The target, a secreted protein from Bauldia, had the sequence: MMMRKLVSSVALLVMTAPAFAAEPFEGSWAYDCSIPAGDLVPTVIKDGKIVYYESECDIGSVTPVGTAGQAWKVTASCAGEGETWDRNMMLAVEVGNEGEPVQLIEVDLDAGYVVANRRCGD

The starting binder, a nanobody, had the sequence: QVQLVESGGGLVQAGGSLRLSCAASGFPVIAYSMYWYRQAPGKEREWVAAIKLYTGTTEYADSVKGRFTISRDNAKNTVYLQMNSLKPEDTAVYYCYVRFQAKYWGQGTQVTVSA

In silico complex, binder last:
Amino acid sequence: MMMRKLVSSVALLVMTAPAFAAEPFEGSWAYDCSIPAGDLVPTVIKDGKIVYYESECDIGSVTPVGTAGQAWKVTASCAGEGETWDRNMMLAVEVGNEGEPVQLIEVDLDAGYVVANRRCGD
Amino acid sequence: QVQLVESGGGLVQAGGSLRLSCAASGFPVIAYSMYWYRQAPGKEREWVAAIKLYTGTTEYADSVKGRFTISRDNAKNTVYLQMNSLKPEDTAVYYCYVRFQAKYWGQGTQVTVSA
Repeated sequence: MMMRKLVSSVALLVMTAPAFAAEPFEGSWAYDCSIPAGDLVPTVIKDGKIVYYESECDIGSVTPVGTAGQAWKVTASCAGEGETWDRNMMLAVEVGNEGEPVQLIEVDLDAGYVVANRRCGD
Repeated sequence: QVQLVESGGGLVQAGGSLRLSCAASGFPVIAYSMYWYRQAPGKEREWVAAIKLYTGTTEYADSVKGRFTISRDNAKNTVYLQMNSLKPEDTAVYYCYVRFQAKYWGQGTQVTVSA
């Protein structure tokens, strides 16, 4: 009478690195996403950077504002065209019917300007 | 809409002055380098002046340095070109230009400097 031993598989510890949702303000953003791809240079927020047409900023701090998870105070260190400057910003995201980010509001707190952008395809 | 609208061109005698305006809409002028270009008849469009984003550092073509001054008024979202000591060779169509997520040109304003 031969009993087959069940081979116990070693439980593999699955380290799930988040391949998860980026911050809601991450993505490709423009005033007019209908501009042809060869001509459009969107604002890209990814990997701790904000990339503009003529400058790039390294994100310093990101502090949530309010409780809705849709607004942040952001500091950044920027460079472009041989110059450097610091920014104090607010970012806010408007969401659509399915909670997807559809608009990014960028406020420069020191210069007092506002730019509204649409989500462009990634 | 992103728009650039130039004004202030005209006819002036050599040695005179003009101030050009570029009224911008759809983006804030402080946050982007703003440029003046000009094109004389039968010539390539040439750079004249720039005001850099945020810092406001100004740069000029050698042909206009000391005579022309670029500036901006953030409250009016407008860029200016003050042109002094005008010469006949300054006769051109003057264009405002920006790179705000795409390249944008104004329609141009004619400057004519008579001898």

Residues were numbered sequentially along each chain, without an antibody scheme. The site on the target combined the acidic Glu54, Glu81 and Glu83, the aromatic Tyr31, Tyr53, Trp85 and Tyr113, and accessible backbone at Tyr31 and Val41. Nothing was measured: all structures and effects on binding were computed.

The first variant put lysine in place of Ser33, which hydrogen-bonded to target Glu81, and histidine in place of Arg99, which formed salt bridges with target Glu54 and Glu81. Carrying both, the nanobody was predicted to bind more weakly than the start. Lys33 paired with Glu81, but His99 engaged only target Tyr53, suggesting that the new salt bridge did not repay those lost.

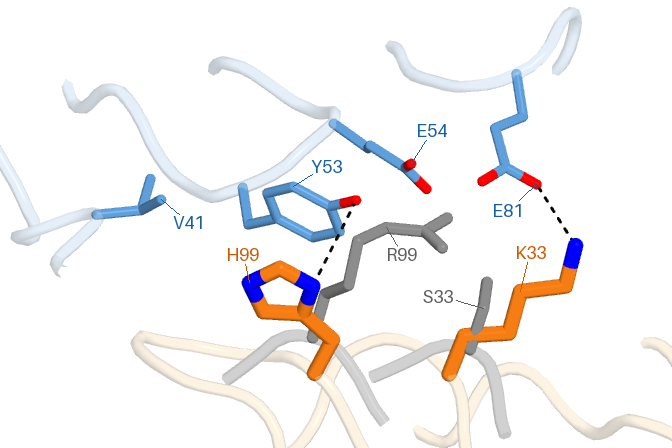
Replacements at binder Ser33 and Arg99 (old side chains gray, new orange), with target Val41, Tyr53, Glu54 and Glu81 (blue). Throughout, dashed lines are the polar contacts of just the one model drawn; the description keeps to bonds found in a majority of the models.

Lysine in place of Arg99 was next combined with leucine in place of Phe100, which rested on target Tyr31. The pair was expected to tighten binding and became the current lead. Lys99 kept the Glu54 salt bridge, while Leu100 only grazed target Val41 and Tyr53. These contacts did not readily explain the gain.

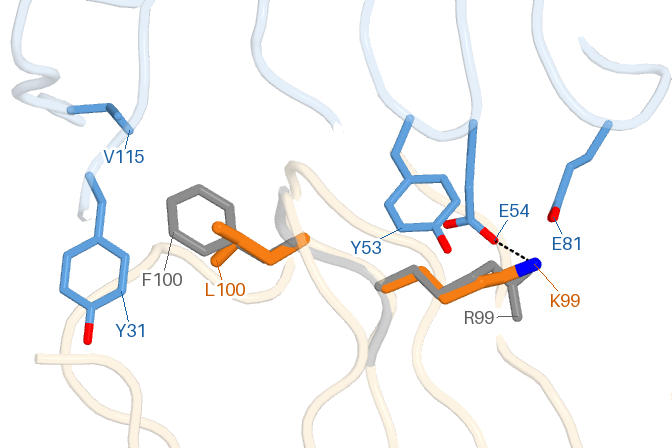
Replacements at binder Arg99 and Phe100, with target Tyr31, Tyr53, Glu54, Glu81 and Val115.

Proline in place of Leu53, which lay against target Trp85, accompanied alanine in place of Gln101, which hydrogen-bonded to target Thr43 and the backbone of Trp29, Tyr31 and Val41. The model suggested far lower affinity and could not place the binder reliably, perhaps because alanine cannot make glutamine's side-chain bonds.

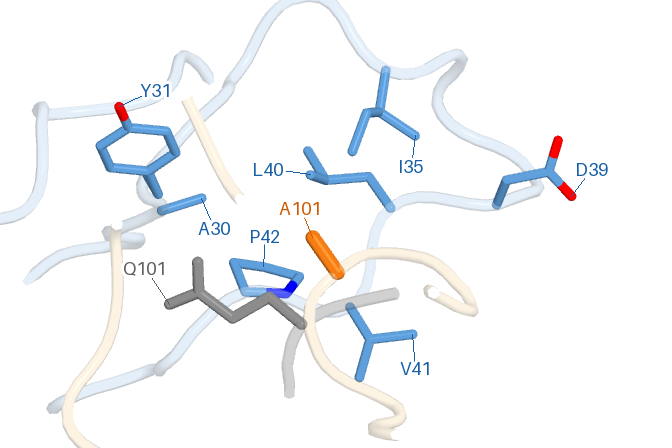
Alanine in place of binder Gln101, with target Ala30, Tyr31, Val41 and neighbours.

Isoleucine in place of Val29 and valine in place of Tyr32 altered CDR1 residues lacking steady target contacts. The modelled binder held on more tightly, and both were carried forward. Ile29 still made no lasting contact and Val32 brushed target Glu54, but the backbone of binder Ser33 now bonded to that glutamate, so the loop may have settled differently.

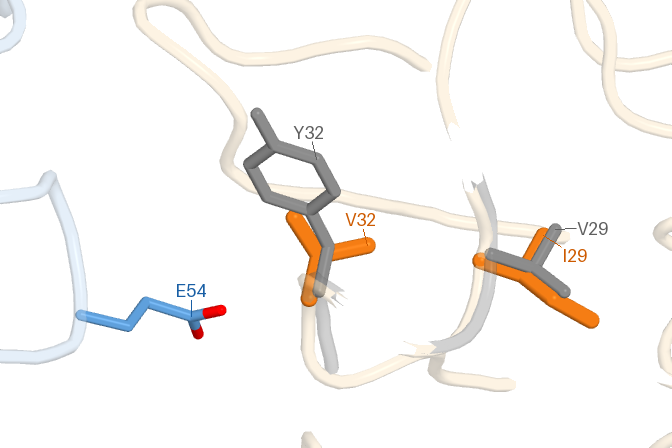
Replacements at binder Val29 and Tyr32, with target Glu54.

Valine was tried in place of Lys99, which lay along target Tyr53 and paired with Glu54. On this prediction, binding would be far weaker. No dependable arrangement of the complex emerged, consistent with a need for a long, positive side chain here.

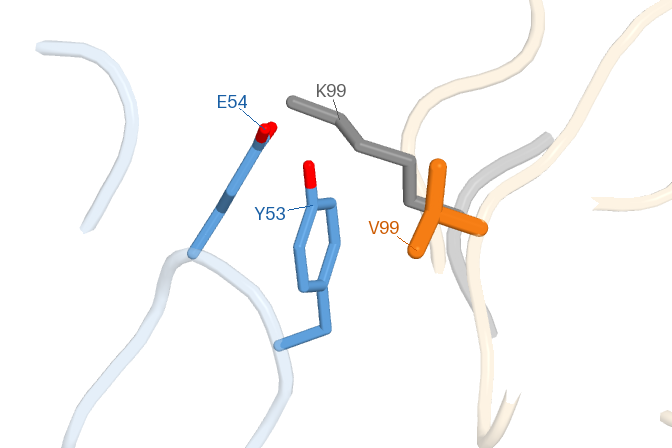
Valine in place of binder Lys99, with target Tyr53 and Glu54.

Another variant had glutamate in place of Thr55, a hydrogen-bond partner of target Glu83, and phenylalanine in place of Gln101, which bonded to target backbone, Thr43 and Asn117. It was predicted to be a far weaker binder, of uncertain placement. Charge repulsion, loss of the amide's bonds, or both could have been responsible.

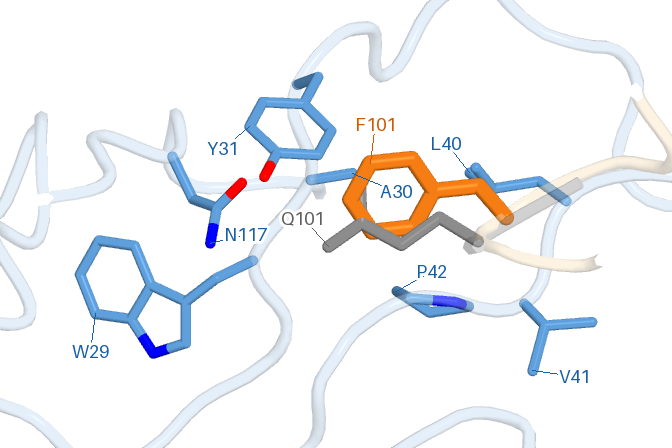
Phenylalanine in place of binder Gln101, overlaid on the earlier complex, with target Tyr31, Val41, Asn117 and neighbours.

Threonine in place of Pro28, which sat against target Tyr113 and Val115, came with glycine in place of Thr55, beside target Glu83. Adding them was expected to weaken binding greatly. Thr28 kept only Tyr113, Gly55 scarcely reached Glu83, and binder Lys52 lost its salt bridge there, so both loops had probably loosened.

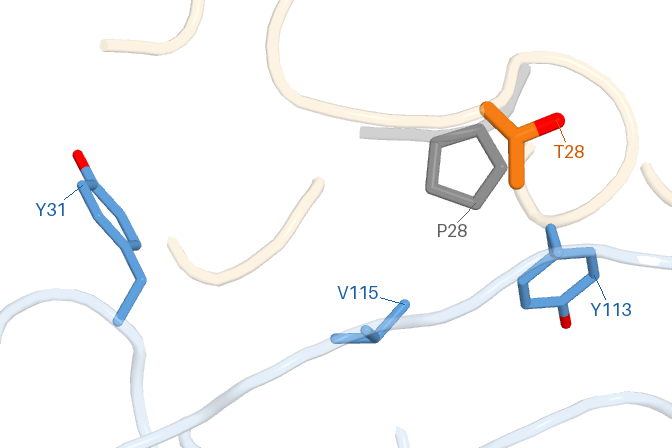
Threonine in place of binder Pro28, with target Tyr31, Tyr113 and Val115.

Tyrosine was then put in place of Leu100, which by now leaned on target Tyr31. The model suggested higher affinity, and this variant became the current lead. Tyr100 only skimmed target Tyr31, Tyr53, Val115 and Asn117, but binder Lys103 gained packing against target Tyr53, and binder Tyr104 a hydrogen bond to Tyr31. The benefit may therefore have been indirect, and it came despite binder Gln101 losing some contacts.

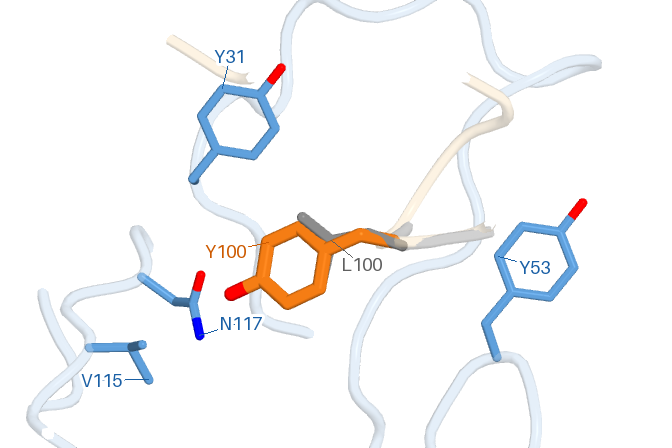
Tyrosine in place of binder Leu100, with target Tyr31, Tyr53, Val115 and Asn117.

Valine in place of Lys99, the partner of target Glu54, returned alongside asparagine in place of the lightly engaged Tyr100. The modelled binder held on far more loosely than the current lead. Val99 touched only target Tyr53 and Asn100 had no stable partner; the missing salt bridge was again a likely cause.

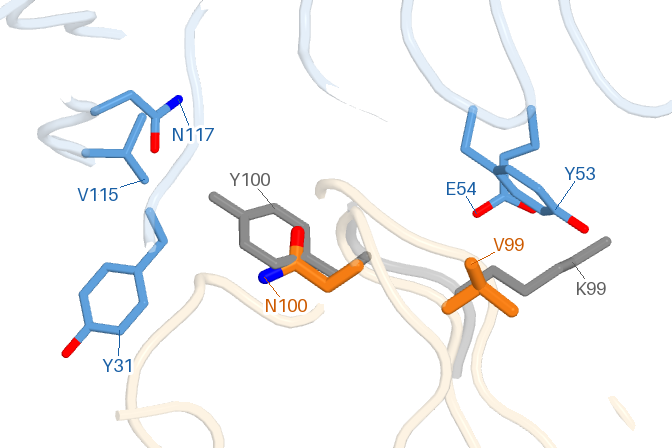
Replacements at binder Lys99 and Tyr100, with target Tyr31, Tyr53, Glu54, Val115 and Asn117.

Arginine was tried in place of Ser33, whose backbone bonded to target Glu54. On this prediction, binding would be much weaker. Arg33 formed a salt bridge with target Glu81, but the backbone bond disappeared, as did packing contacts from binder Val2, Leu53 and Ala102. Like lysine earlier, a long side chain here may have displaced its neighbours despite its complementary charge.

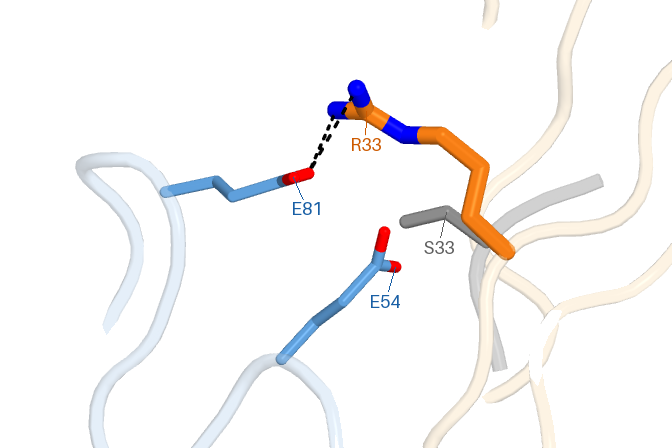
Arginine in place of binder Ser33, with target Glu54 and Glu81.

With tyrosine in place of Leu53, which contacted target Glu81 and Trp85, the nanobody was predicted to be a weaker binder. The ring kept both partners, added target Ser55 and Gly80, and bonded to the backbone of target Glu54. Binder Ser33, however, lost its own bond to Glu54, hinting that the extra bulk disturbed the adjacent loop.

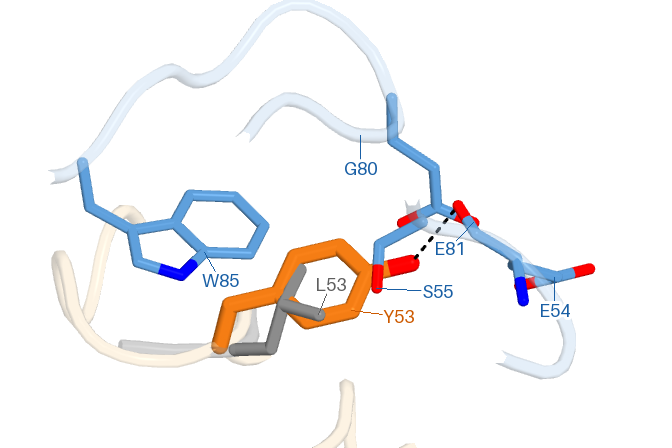
Tyrosine in place of binder Leu53, with target Glu54, Ser55, Gly80, Glu81 and Trp85.

Glutamate in place of Tyr54, which engaged target Trp85, Arg87 and Tyr113, was paired with phenylalanine in place of Gln101, still bonded to target backbone and Asn117. Adding both was expected to make binding far weaker. The binder could not be positioned with confidence; lost aromatic packing and lost hydrogen bonds were both plausible reasons.

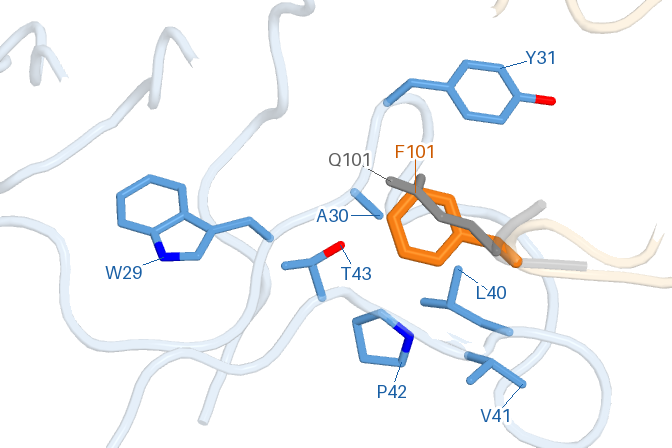
Phenylalanine in place of binder Gln101, overlaid on the earlier complex, with target Tyr31, Val41, Thr43 and neighbours.

Alanine in place of Val32, which grazed target Glu54, accompanied phenylalanine in place of Tyr104, which hydrogen-bonded to target Tyr31. The model left affinity about where it was, and the current lead was retained. Ala32 still brushed Glu54 and Phe104 rested against Tyr31, so packing may have compensated for the missing hydroxyl.

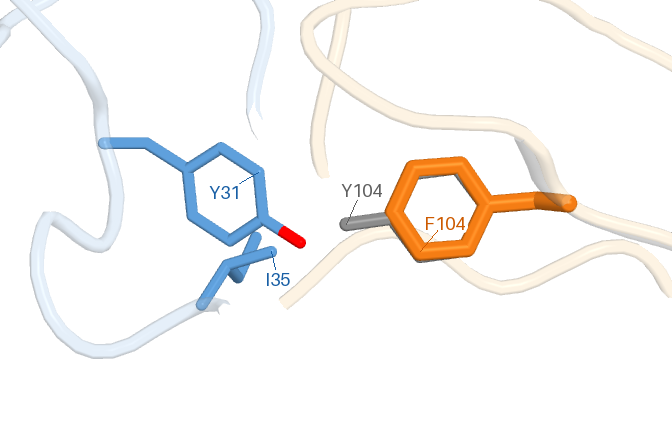
Phenylalanine in place of binder Tyr104, with target Tyr31 and Ile35.

Histidine was put in place of Thr57, which touched and hydrogen-bonded to target Glu83. The modelled binder held on far more loosely. His57 preserved both contacts, but binder Lys52 lost its salt bridge to Glu83, and binder Ser33 and Tyr35 their bonds to target Glu54. The larger ring may have shifted this polar network.

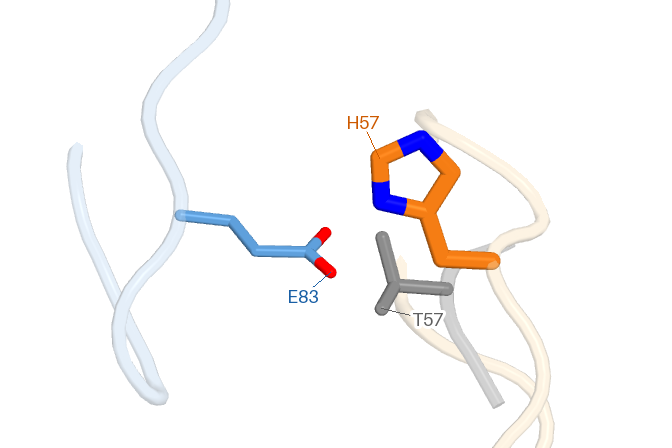
Histidine in place of binder Thr57, with target Glu83.

Leucine in place of Ile30, which lay against target Ala111 and Tyr113, came with histidine in place of Tyr35, which bonded to target Glu54. On this prediction, binding would be far weaker. Leu30 kept its partners, whereas His35 made no steady contact and binder Ala31 left Tyr113. Histidine's shorter reach or leucine's different branching could have accounted for the loss.

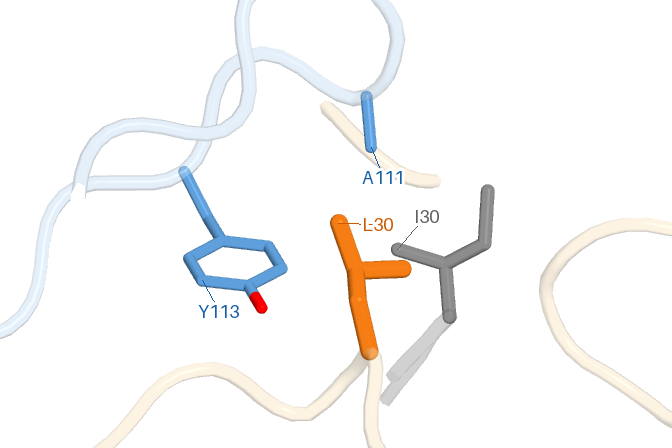
Leucine in place of binder Ile30, with target Ala111 and Tyr113.

Proline in place of Leu53, against target Glu81 and Trp85, was combined with glycine in place of Thr57, bonded to target Glu83. Carrying these, the nanobody was predicted to bind much like the current lead, which was kept. Pro53 retained both partners, while Gly57 hardly met Glu83. This tolerance of proline suggested that its earlier pairing had suffered mainly from the loss of Gln101.

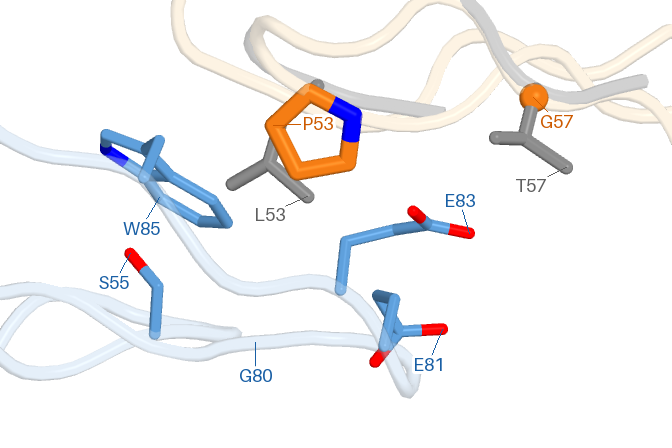
Replacements at binder Leu53 and Thr57, with target Ser55, Gly80, Glu81, Glu83 and Trp85.

The best design overall had the sequence: QVQLVESGGGLVQAGGSLRLSCAASGFPIIAVSMYWYRQAPGKEREWVAAIKLYTGTTEYADSVKGRFTISRDNAKNTVYLQMNSLKPEDTAVYYCYVKYQAKYWGQGTQVTVSA

It differed from the start by Ile29, Val32, Lys99 and Tyr100, and was predicted to bind far better, through a confidently modelled interface.

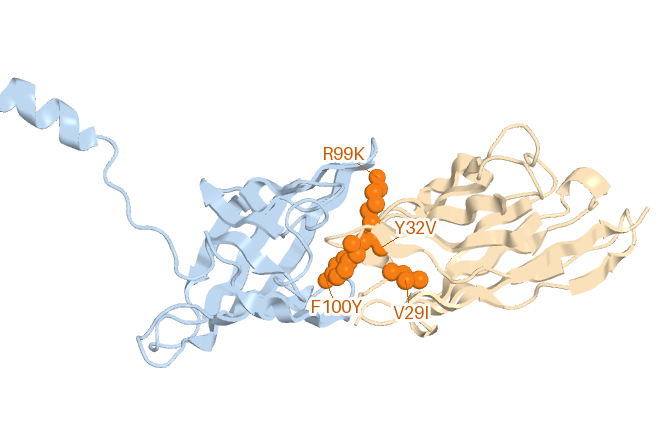
The final complex, with the target pale blue, the binder pale orange and the changed side chains as orange spheres.

Taken together, the predictions favored a binder that met the target's acidic residues with precisely placed partners: Lys99, Tyr35 and the Ser33 backbone for target Glu54, and Lys52 and Thr55 for target Glu83. They also favored Gln101 against the target backbone, nonpolar Pro28 and Ile30 against target Tyr113, and a compact residue at binder position 53 with aromatic Tyr54 against target Trp85, although several of these rested on contacts or paired replacements alone. Tyrosine was preferred to leucine at position 100, despite touching the target only lightly. The predictions disfavored a short, uncharged residue at 99, variants lacking the amide at 101, and larger side chains at 33, 53 or 57, even where these offered new contacts.